# Sequence and contact in a minibinder for a TonB C-terminal domain-containing protein

The target is a TonB C-terminal domain-containing protein from Flammeovirga.

Target sequence: MRNLFCIIFILLSFDIHAQEANCISKLDSLTGFQIYEQCDVIASPKSGFNKFYKEIANTVKFSSNIKNFSIDPKIFISLIINEDGSVSSIRVLHGKMNMIANKDDFLDLLNNTLWNPAQCFGKPVKSLKIFPIIVCLK

Starting sequence of the binder, a 75-residue minibinder: MFLKEFKELMKKFIEKIKKEKGSKKARMIQAGGLAHDILEQYVQKNNLKGKDKEELYAFADFFKNFFKKELEKEQ

The two are predicted to dock like this:
């Protein structure tokens, strides 16, 4: 008795490997989840990216000593956007969080932002979002 | 090819941000974040690698500094 489902499953597995998908994930060692760094549909804030960065700009207060960090200080933030659109695992990839005098307000803003989650093959996935905060000193 | 197209994309985008209401700080944070998103999406959609990718990242850094200078000229 031939099982057509087993053959189809094996062929689908080969097609996935042979066809480099636009979806690329890596294991995040801190959470143990597979986190997508490249997706078919990117995650986006429910309010839109323009309003997202406006809210950050209206919230962030830079430390009075920020120019002691660098002439051109900048901060790179990463988020995990979960399948339900919630934010987790907020990290600083470049710079120091104490460049932001009111870091608790900033973190609260990020944690409470809701997103349309990233999608791979029509399914929501955990994804990585990285963005800069670039300081204008004048 | 890609650098020229990307320059035009960034130019149009930043002119919109320059005209928005808000402090220099606010507009710089908006421009920095949105420009980074545009760059990442452009690189990904066009599968850019190597020198093509490096040129766009170099231009994005130059453009960020140019935009900061333009904001600093304001009233």
């Amino acid at each position: 008795m031939r099982n057509l489902f087993c053959i189809i499953f094996i062929l689908l597995s080969f097609d996935i490997h042979a066809q480099e998908a636009n979806c690329i994930s890596k294991l995040d060692s801190l959470t143990g989840f597979q986190i997508y760094e490249q997706c078919d549909v990117i995650a986006s804030p429910k309010s839109g990216f323009n309003k997202f960065y406006k809210e950050i700009a209206n919230t962030v207060k830079f430390s009075s000593n920020i120019k002691n960090f660098s002439i051109d200080p900048k901060i790179f933030i990463s988020l995990i956007i979960n399948e339900d659109g919630s934010v987790s695992s907020i990290r600083v990839l470049h710079g120091k969080m104490n460049m932001i005098a009111n870091k608790d307000d900033f973190l609260d803003l990020l944690n409470n932002t809701l997103w349309n989650p990233a999608q791979c093959f029509g399914k929501p996935v955990k994804s990585l979002k990285i963005f800069p905060i670039i300081v204008c000193l004048k | 090819m890609f650098l020229k197209e990307f320059k035009e994309l960034m130019k149009k985008f930043i002119e919109k941000i320059k005209k928005e209401k808000g402090s220099k700080k606010a507009r710089m944070i908006q421009a920095g974040g949105l420009a980074h998103d545009i760059l990442e999406q452009y690189v990904q959609k066009n599968n850019l690698k190597g020198k093509d990718k490096e040129e766009l990242y170099a231009f994005a850094d130059f453009f960020k500094n140019f935009f900061k200078k333009e904001l600093e000229k304001e009233q």

Every structure and every binding effect described here is computed, not measured, and may be wrong.

## The loop after helix 2

The first mutant carries lysine in place of Asn47, a binder residue in the loop between helices 2 and 3. In the starting design Asn47 has no steady contact with the target. Judged against the starting design, the lysine variant's predicted hold on the target is neither firmer nor looser. Lys47 only grazes the target's Asn22, so the substitution probably changes too little at the interface to matter. The starting design remains the current lead.

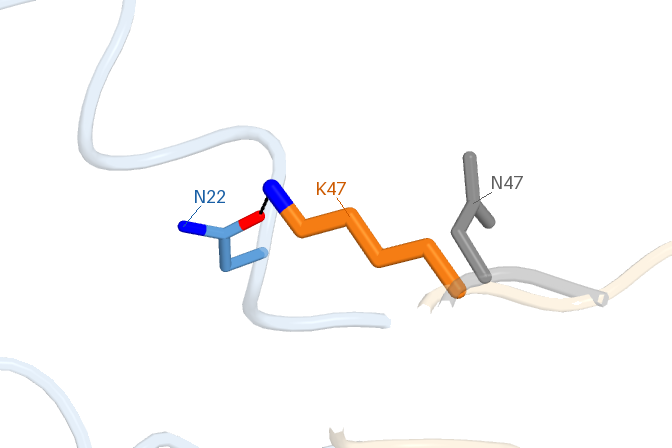
Lysine in place of Asn47, with the old side chain in gray, the new one in orange and the target's Asn22 in blue. The close-ups each come from a single predicted structure, whose polar contacts are dashed; only those that persist from model to model count as bonds in the text.

The next mutant places alanine at Gly50, in the same loop. Gly50 touches nothing on the target. The substitution is nevertheless predicted to make a much looser binder than the current lead, and it is set aside. Ala50 makes no contact either, but two hydrogen bonds elsewhere disappear: from Lys25 to the backbone of the target's Val60, and from Lys68 to the backbone of its Val135. Direct contacts at position 50 cannot explain the loss. Glycine is the most flexible residue, and the loop may need that freedom.

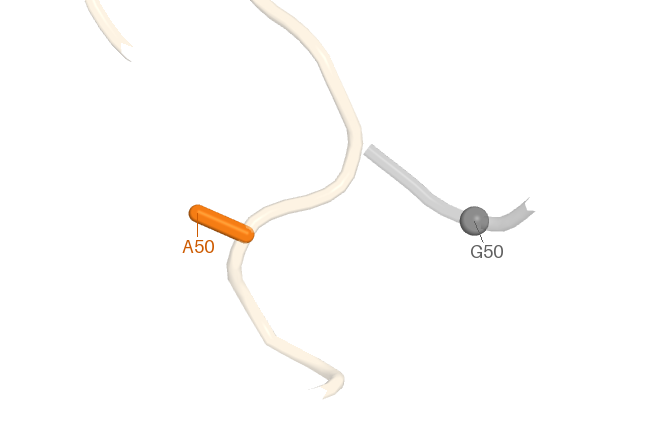
Alanine in place of Gly50, with the old binder laid onto the new pose and no target residue close enough to be drawn.

## The buried face of helix 2

Two substitutions on helix 2 come together here: leucine in place of Ala26 and lysine in place of Ile29. Ala26 lightly touches the target's Ala57, while Ile29 packs against its Ala57, Phe62 and Ile133. Predicted binding after this pair of changes deteriorates severely, and the lead stands. The model no longer places either new side chain with confidence, so there are no new contacts to interpret. A charged lysine is likely a poor match for the nonpolar surroundings of Ile29, though the pair leaves the two effects unseparated.

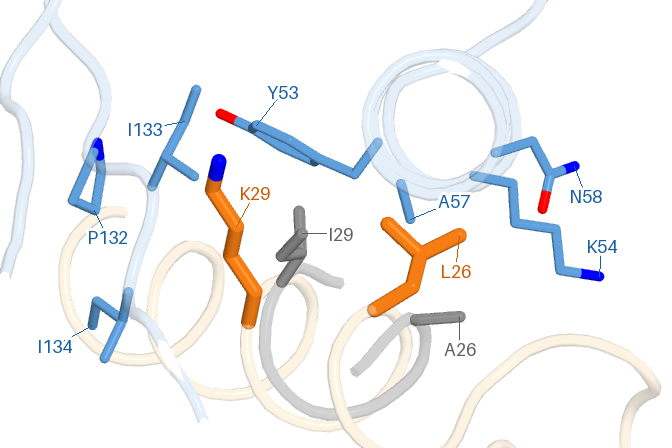
Leucine in place of Ala26 and lysine in place of Ile29, laid onto the earlier design's pose, with the target's Tyr53, Lys54, Ala57, Asn58, Pro132, Ile133 and Ile134.

The following mutant combines phenylalanine in place of Leu34 with glutamate in place of Asp37. Leu34 packs on the target's Phe49 and Tyr53; Asp37 packs on the same two residues, hydrogen-bonds to Tyr53 and forms a salt bridge with Lys129. Relative to the current lead, the pair is predicted to weaken the association with the target, and it is not kept. Glu37 preserves all of its predecessor's contacts, whereas Phe34 merely brushes Tyr53, and Gly33 loses its backbone hydrogen bond to Tyr53. The contacts thus point towards a poor fit of the larger ring at position 34, without proving it.

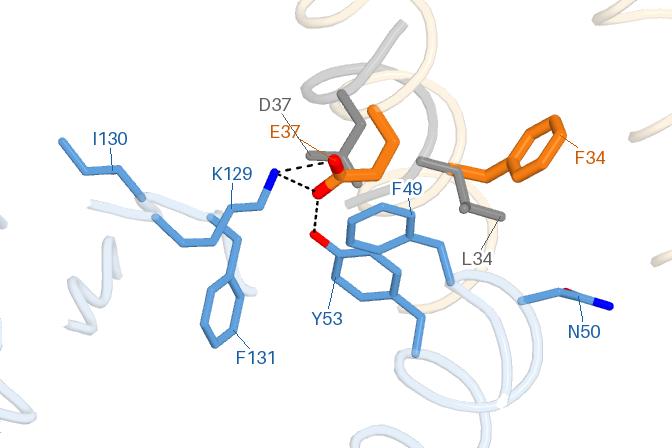
Phenylalanine in place of Leu34 and glutamate in place of Asp37, with the target's Phe49, Asn50, Tyr53, Lys129, Ile130 and Phe131.

## The two ends of helix 2 and the end of helix 3

The next mutant has asparagine in place of Lys25, near the start of helix 2, and alanine in place of Gln44, near its end. Lys25 hydrogen-bonds to the backbone of the target's Val60 and packs on Phe62; Gln44 packs on Gln38 and hydrogen-bonds to the backbone of Cys39. Judged against the current lead, this variant's predicted hold on the target is firmer, and both substitutions are carried forward. Asn25 keeps Phe62 and now packs on Cys136 and hydrogen-bonds to its backbone, while neighbouring Lys24 packs on Cys136 and Lys138. Ala44 touches the target only lightly. The shorter polar side chain at position 25 may suit the Cys136 backbone, but the gain belongs to the pair.

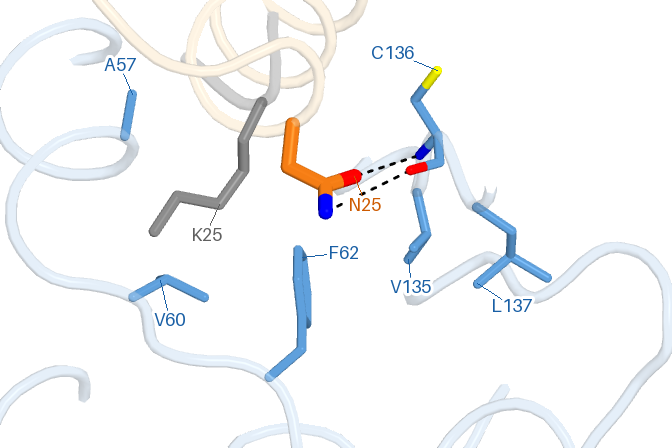
Asparagine in place of Lys25, with the target's Ala57, Val60, Phe62, Val135, Cys136 and Leu137.

From this lead, asparagine replaces Lys24 and proline replaces Glu72, the latter on helix 3. Lys24 packs on the target's Cys136 and Lys138 and hydrogen-bonds to the backbone of Lys138; Glu72 also packs on Lys138. The double substitution is predicted to make a far looser binder than the current lead, which stays unchanged. Asn24 only skims Cys136, and Pro72 has no steady contact. Lysine's longer reach and glutamate's charge opposite Lys138 are both gone, and the pair does not show which matters more.

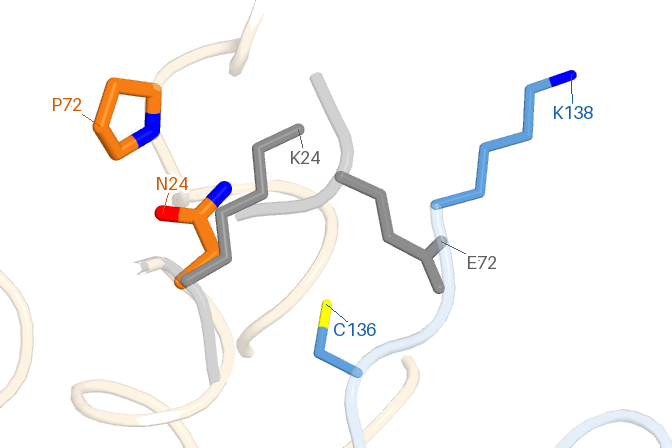
Asparagine in place of Lys24 and proline in place of Glu72, with the target's Cys136 and Lys138.

## The polar and nonpolar centre of helix 2

Leucine now takes the place of Asp37, which still packs on the target's Phe49 and Tyr53, hydrogen-bonds to Tyr53 and pairs with Lys129. Predicted binding after this substitution deteriorates, and the lead is retained. Leu37 packs only on Phe49, and His36 loses its hydrogen bond to the backbone of Ile130. A nonpolar side chain cannot replace the polar contacts with Tyr53 and Lys129, which probably accounts for the decline.

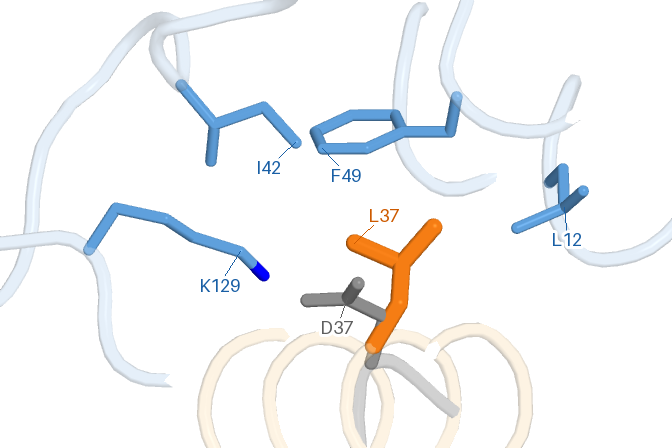
Leucine in place of Asp37, with the old binder laid onto the new pose and the target's Leu12, Ile42, Phe49 and Lys129.

The next mutant has methionine in place of Leu34, which in the current lead packs on the target's Phe49, Asn50 and Tyr53. Relative to that lead, the substitution is not predicted to alter the association with the target, and it is not adopted. Met34 packs on the same three residues, as might be expected of another flexible, nonpolar side chain of similar size.

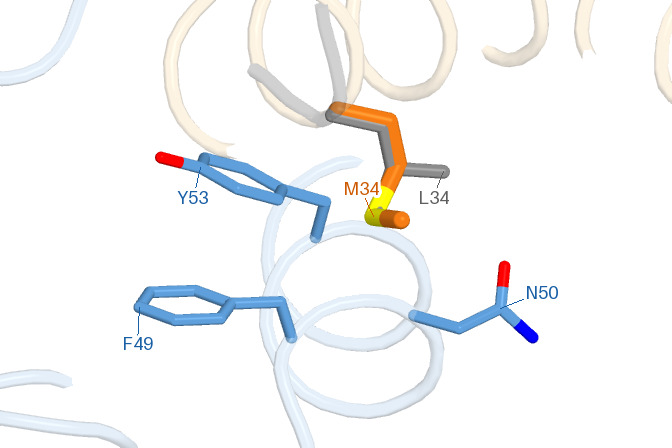
Methionine in place of Leu34, with the target's Phe49, Asn50 and Tyr53.

## Around the target's Cys136 and Lys138

Aspartate replaces Glu72 on its own here. Glu72 packs on the target's Lys138. Judged against the current lead, the aspartate variant's predicted hold on the target is far looser, and the lead stands. Asp72 has no steady contact, the pose shifts, and Lys24 loses its contacts with Cys136 and Lys138. The charge is unchanged, so the shorter side chain is the likelier problem.

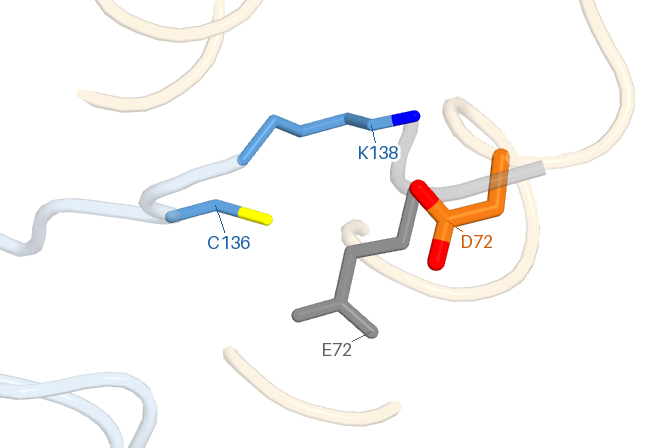
Aspartate in place of Glu72, with the target's Cys136 and Lys138.

The next mutant places arginine at Asn25, which packs on the target's Phe62 and Cys136 and hydrogen-bonds to the backbone of Cys136. The substitution is predicted to make the binder neither tighter nor looser than the current lead, so Asn25 stays. Arg25 keeps both contacts with Cys136 but not the one with Phe62. The pose shifts and Lys24 again loses Cys136 and Lys138, while Glu20 and Gln30 gain hydrogen bonds to Asn50. These gains may offset the losses.

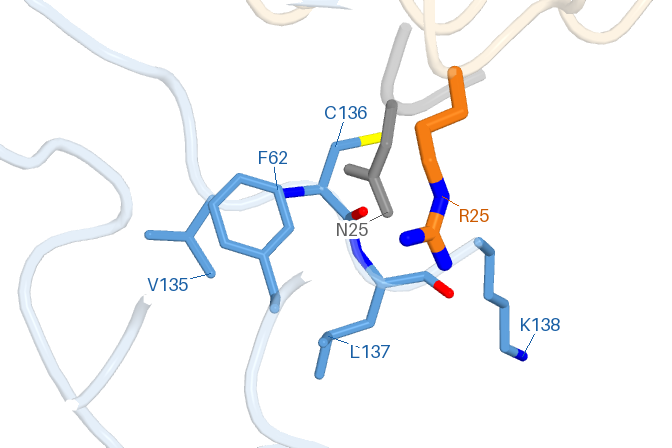
Arginine in place of Asn25, with the target's Phe62, Val135, Cys136, Leu137 and Lys138.

## Helix 2 from its centre to the following loop

Glutamate in place of Gln41 is combined with serine in place of Asn47. Gln41 packs on the target's Ile42 and Phe49, and Asn47 now hydrogen-bonds to Asn22. Predicted binding after these two changes improves, and both enter the lead. Glu41 keeps only Ile42, and Ser47 packs on Asn22. Elsewhere, Ala44 and Leu48 gain backbone hydrogen bonds to Asn22 and Gln38. These may help, but the pair cannot assign credit to either substitution.

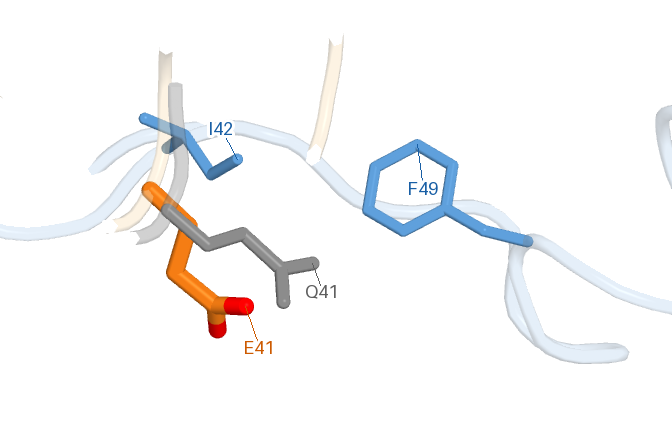
Glutamate in place of Gln41, with the target's Ile42 and Phe49.

The next mutant joins threonine in place of Leu34 with valine in place of Lys53, on helix 3. Leu34 packs on the target's Phe49, Asn50 and Tyr53; Lys53 hydrogen-bonds to Gln38. Relative to the current lead, the pair is not predicted to change the association with the target, and neither substitution is kept. Thr34 retains Phe49 and Asn50, Val53 touches nothing steadily, and the pose shifts. A new hydrogen bond from Gln30 to Asn50 may compensate in part.

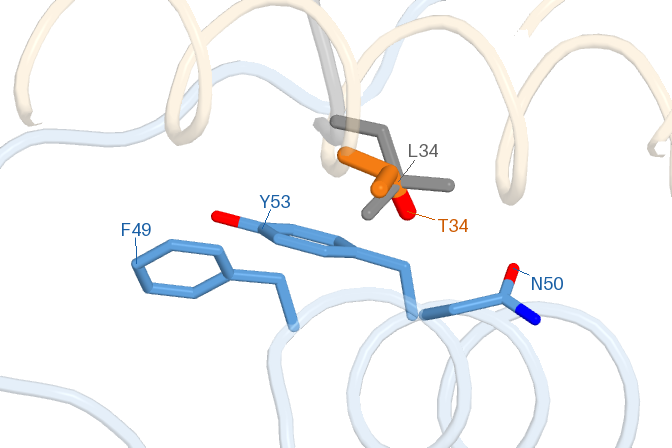
Threonine in place of Leu34, with the target's Phe49, Asn50 and Tyr53.

Serine then replaces Asp37, whose contacts remain packing on the target's Phe49 and Tyr53, a hydrogen bond to Tyr53 and a salt bridge with Lys129. Judged against the current lead, the serine variant's predicted hold on the target is firmer, and the substitution is carried forward. Ser37 still packs on both aromatic residues and hydrogen-bonds to both Tyr53 and Lys129, and Gly33 gains a backbone hydrogen bond to Tyr53. A small polar side chain apparently suffices here without a charge.

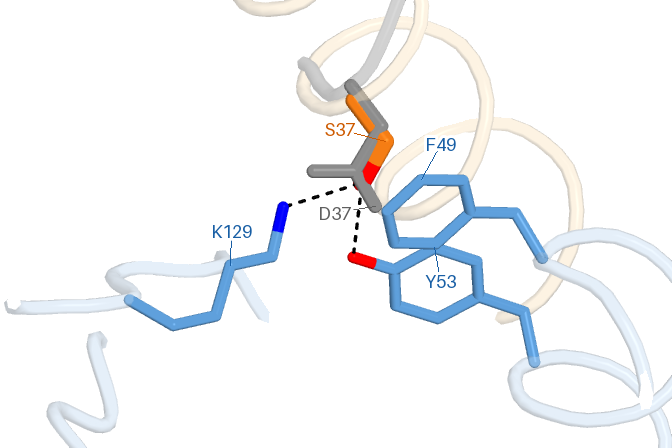
Serine in place of Asp37, with the target's Phe49, Tyr53 and Lys129.

Alanine in place of Gly50 is now tried in the new lead, where the glycine again has no steady contact with the target. The substitution is predicted to make a much looser binder, and the lead is unchanged. Ala50 also touches nothing, and Glu20 even gains a salt bridge with Lys54. The contacts do not explain the loss; a loop that needs glycine's flexibility remains a plausible reading.

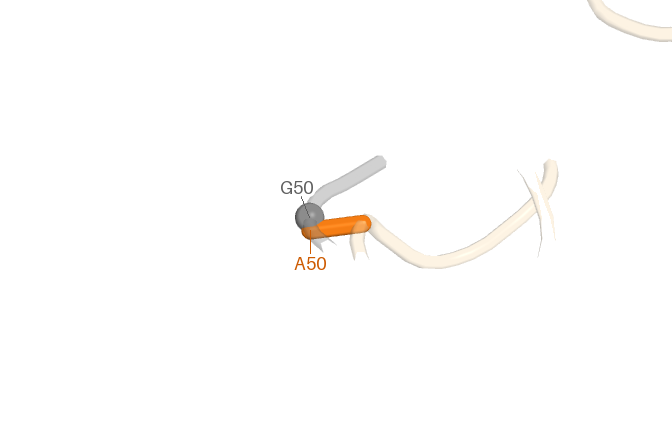
Alanine in place of Gly50, with no target residue close enough to be drawn.

## Helix 2 against the target's strands

The next mutant has isoleucine in place of Asn25 and tyrosine in place of Ile29. Asn25 packs on the target's Phe62 and Cys136 and hydrogen-bonds to the Cys136 backbone; Ile29 packs on Ile56, Ala57, Val60, Phe62 and Ile133. Predicted binding after this double substitution deteriorates severely, and it is discarded. Neither new side chain can be placed reliably. Isoleucine cannot make the side-chain hydrogen bond of Asn25, and tyrosine may be too bulky for the site of Ile29, but the two effects are inseparable.

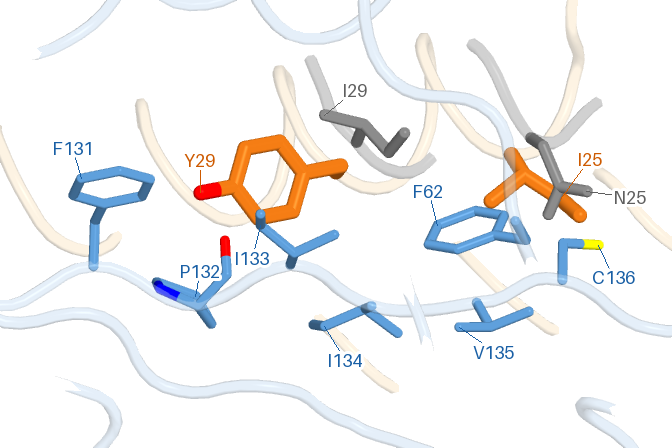
Isoleucine in place of Asn25 and tyrosine in place of Ile29, laid onto the earlier design's pose, with the target's Phe62, Phe131, Pro132, Ile133, Ile134, Val135 and Cys136.

Phenylalanine in place of His36 is paired with glutamate in place of Lys49, in the loop. His36 hydrogen-bonds to the backbone of the target's Ile130 and packs on Pro132; Lys49 lightly touches Ala21, Asn22 and Gln38. Relative to the current lead, the pair is predicted to weaken the association with the target greatly, and it is not kept. Phe36 packs on Phe76, Phe131 and Pro132, while Glu49 has no steady contact. The added aromatic packing evidently does not make up for what is lost, possibly including the histidine's hydrogen bond.

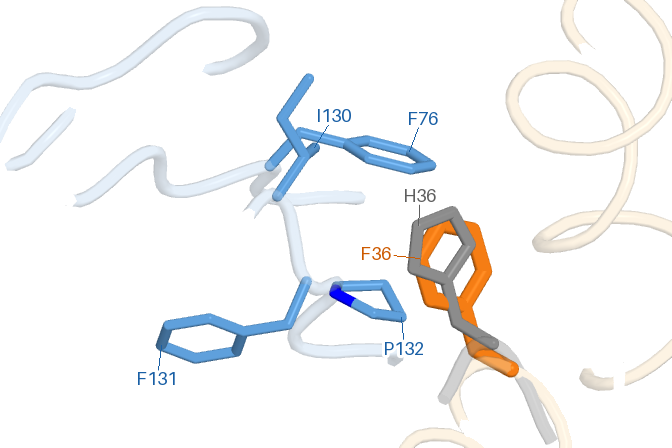
Phenylalanine in place of His36, with the target's Phe76, Ile130, Phe131 and Pro132.

## The resulting interface

The best design is therefore the serine-37 mutant, which also carries Asn25, Glu41, Ala44 and Ser47. It is predicted to bind far more tightly than the starting design.

Final sequence of the binder: MFLKEFKELMKKFIEKIKKEKGSKNARMIQAGGLAHSILEEYVAKNSLKGKDKEELYAFADFFKNFFKKELEKEQ

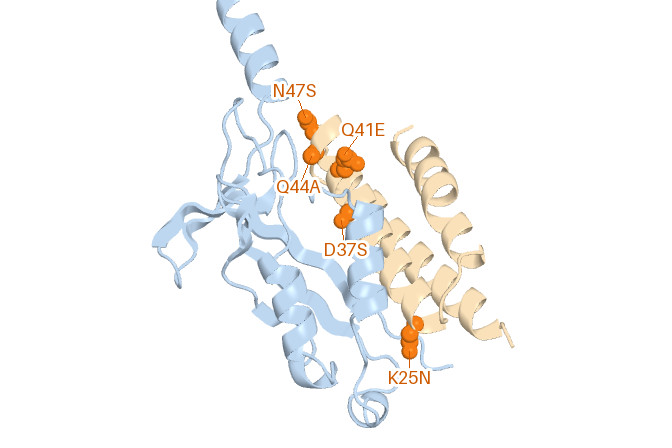
The whole final complex, with the target in pale blue, the binder in pale orange and the side chains that differ from the start as orange spheres.

## What this target wants from a binder

The predictions favor a helix whose nonpolar side chains meet the target's hydrophobic surface, framed by polar groups. Position 29 carries the broadest nonpolar contact and appears to want isoleucine; lysine and tyrosine both coincide with large losses, though each arrives with a second change. Position 34 is more forgiving: methionine matches leucine, and threonine is tolerated alongside a change at position 53, while phenylalanine appears only in a weaker pair.

Position 37 needs a polar side chain for Tyr53 and Lys129, with serine favored over aspartate and leucine disfavored. At position 25, asparagine and arginine both reach the backbone of Cys136 and score alike; isoleucine fails in company with Tyr29. Histidine at position 36 is best kept, although its replacement is tested only with a change at Lys49.

On helix 3, Glu72 deserves protection, since even aspartate is predicted to cost much binding. Lys24 contacts the same region, but its own importance is unresolved. Gly50 should also stay, despite touching nothing. The changes at positions 41, 44 and 47 accompany gains, yet their separate contributions remain unknown.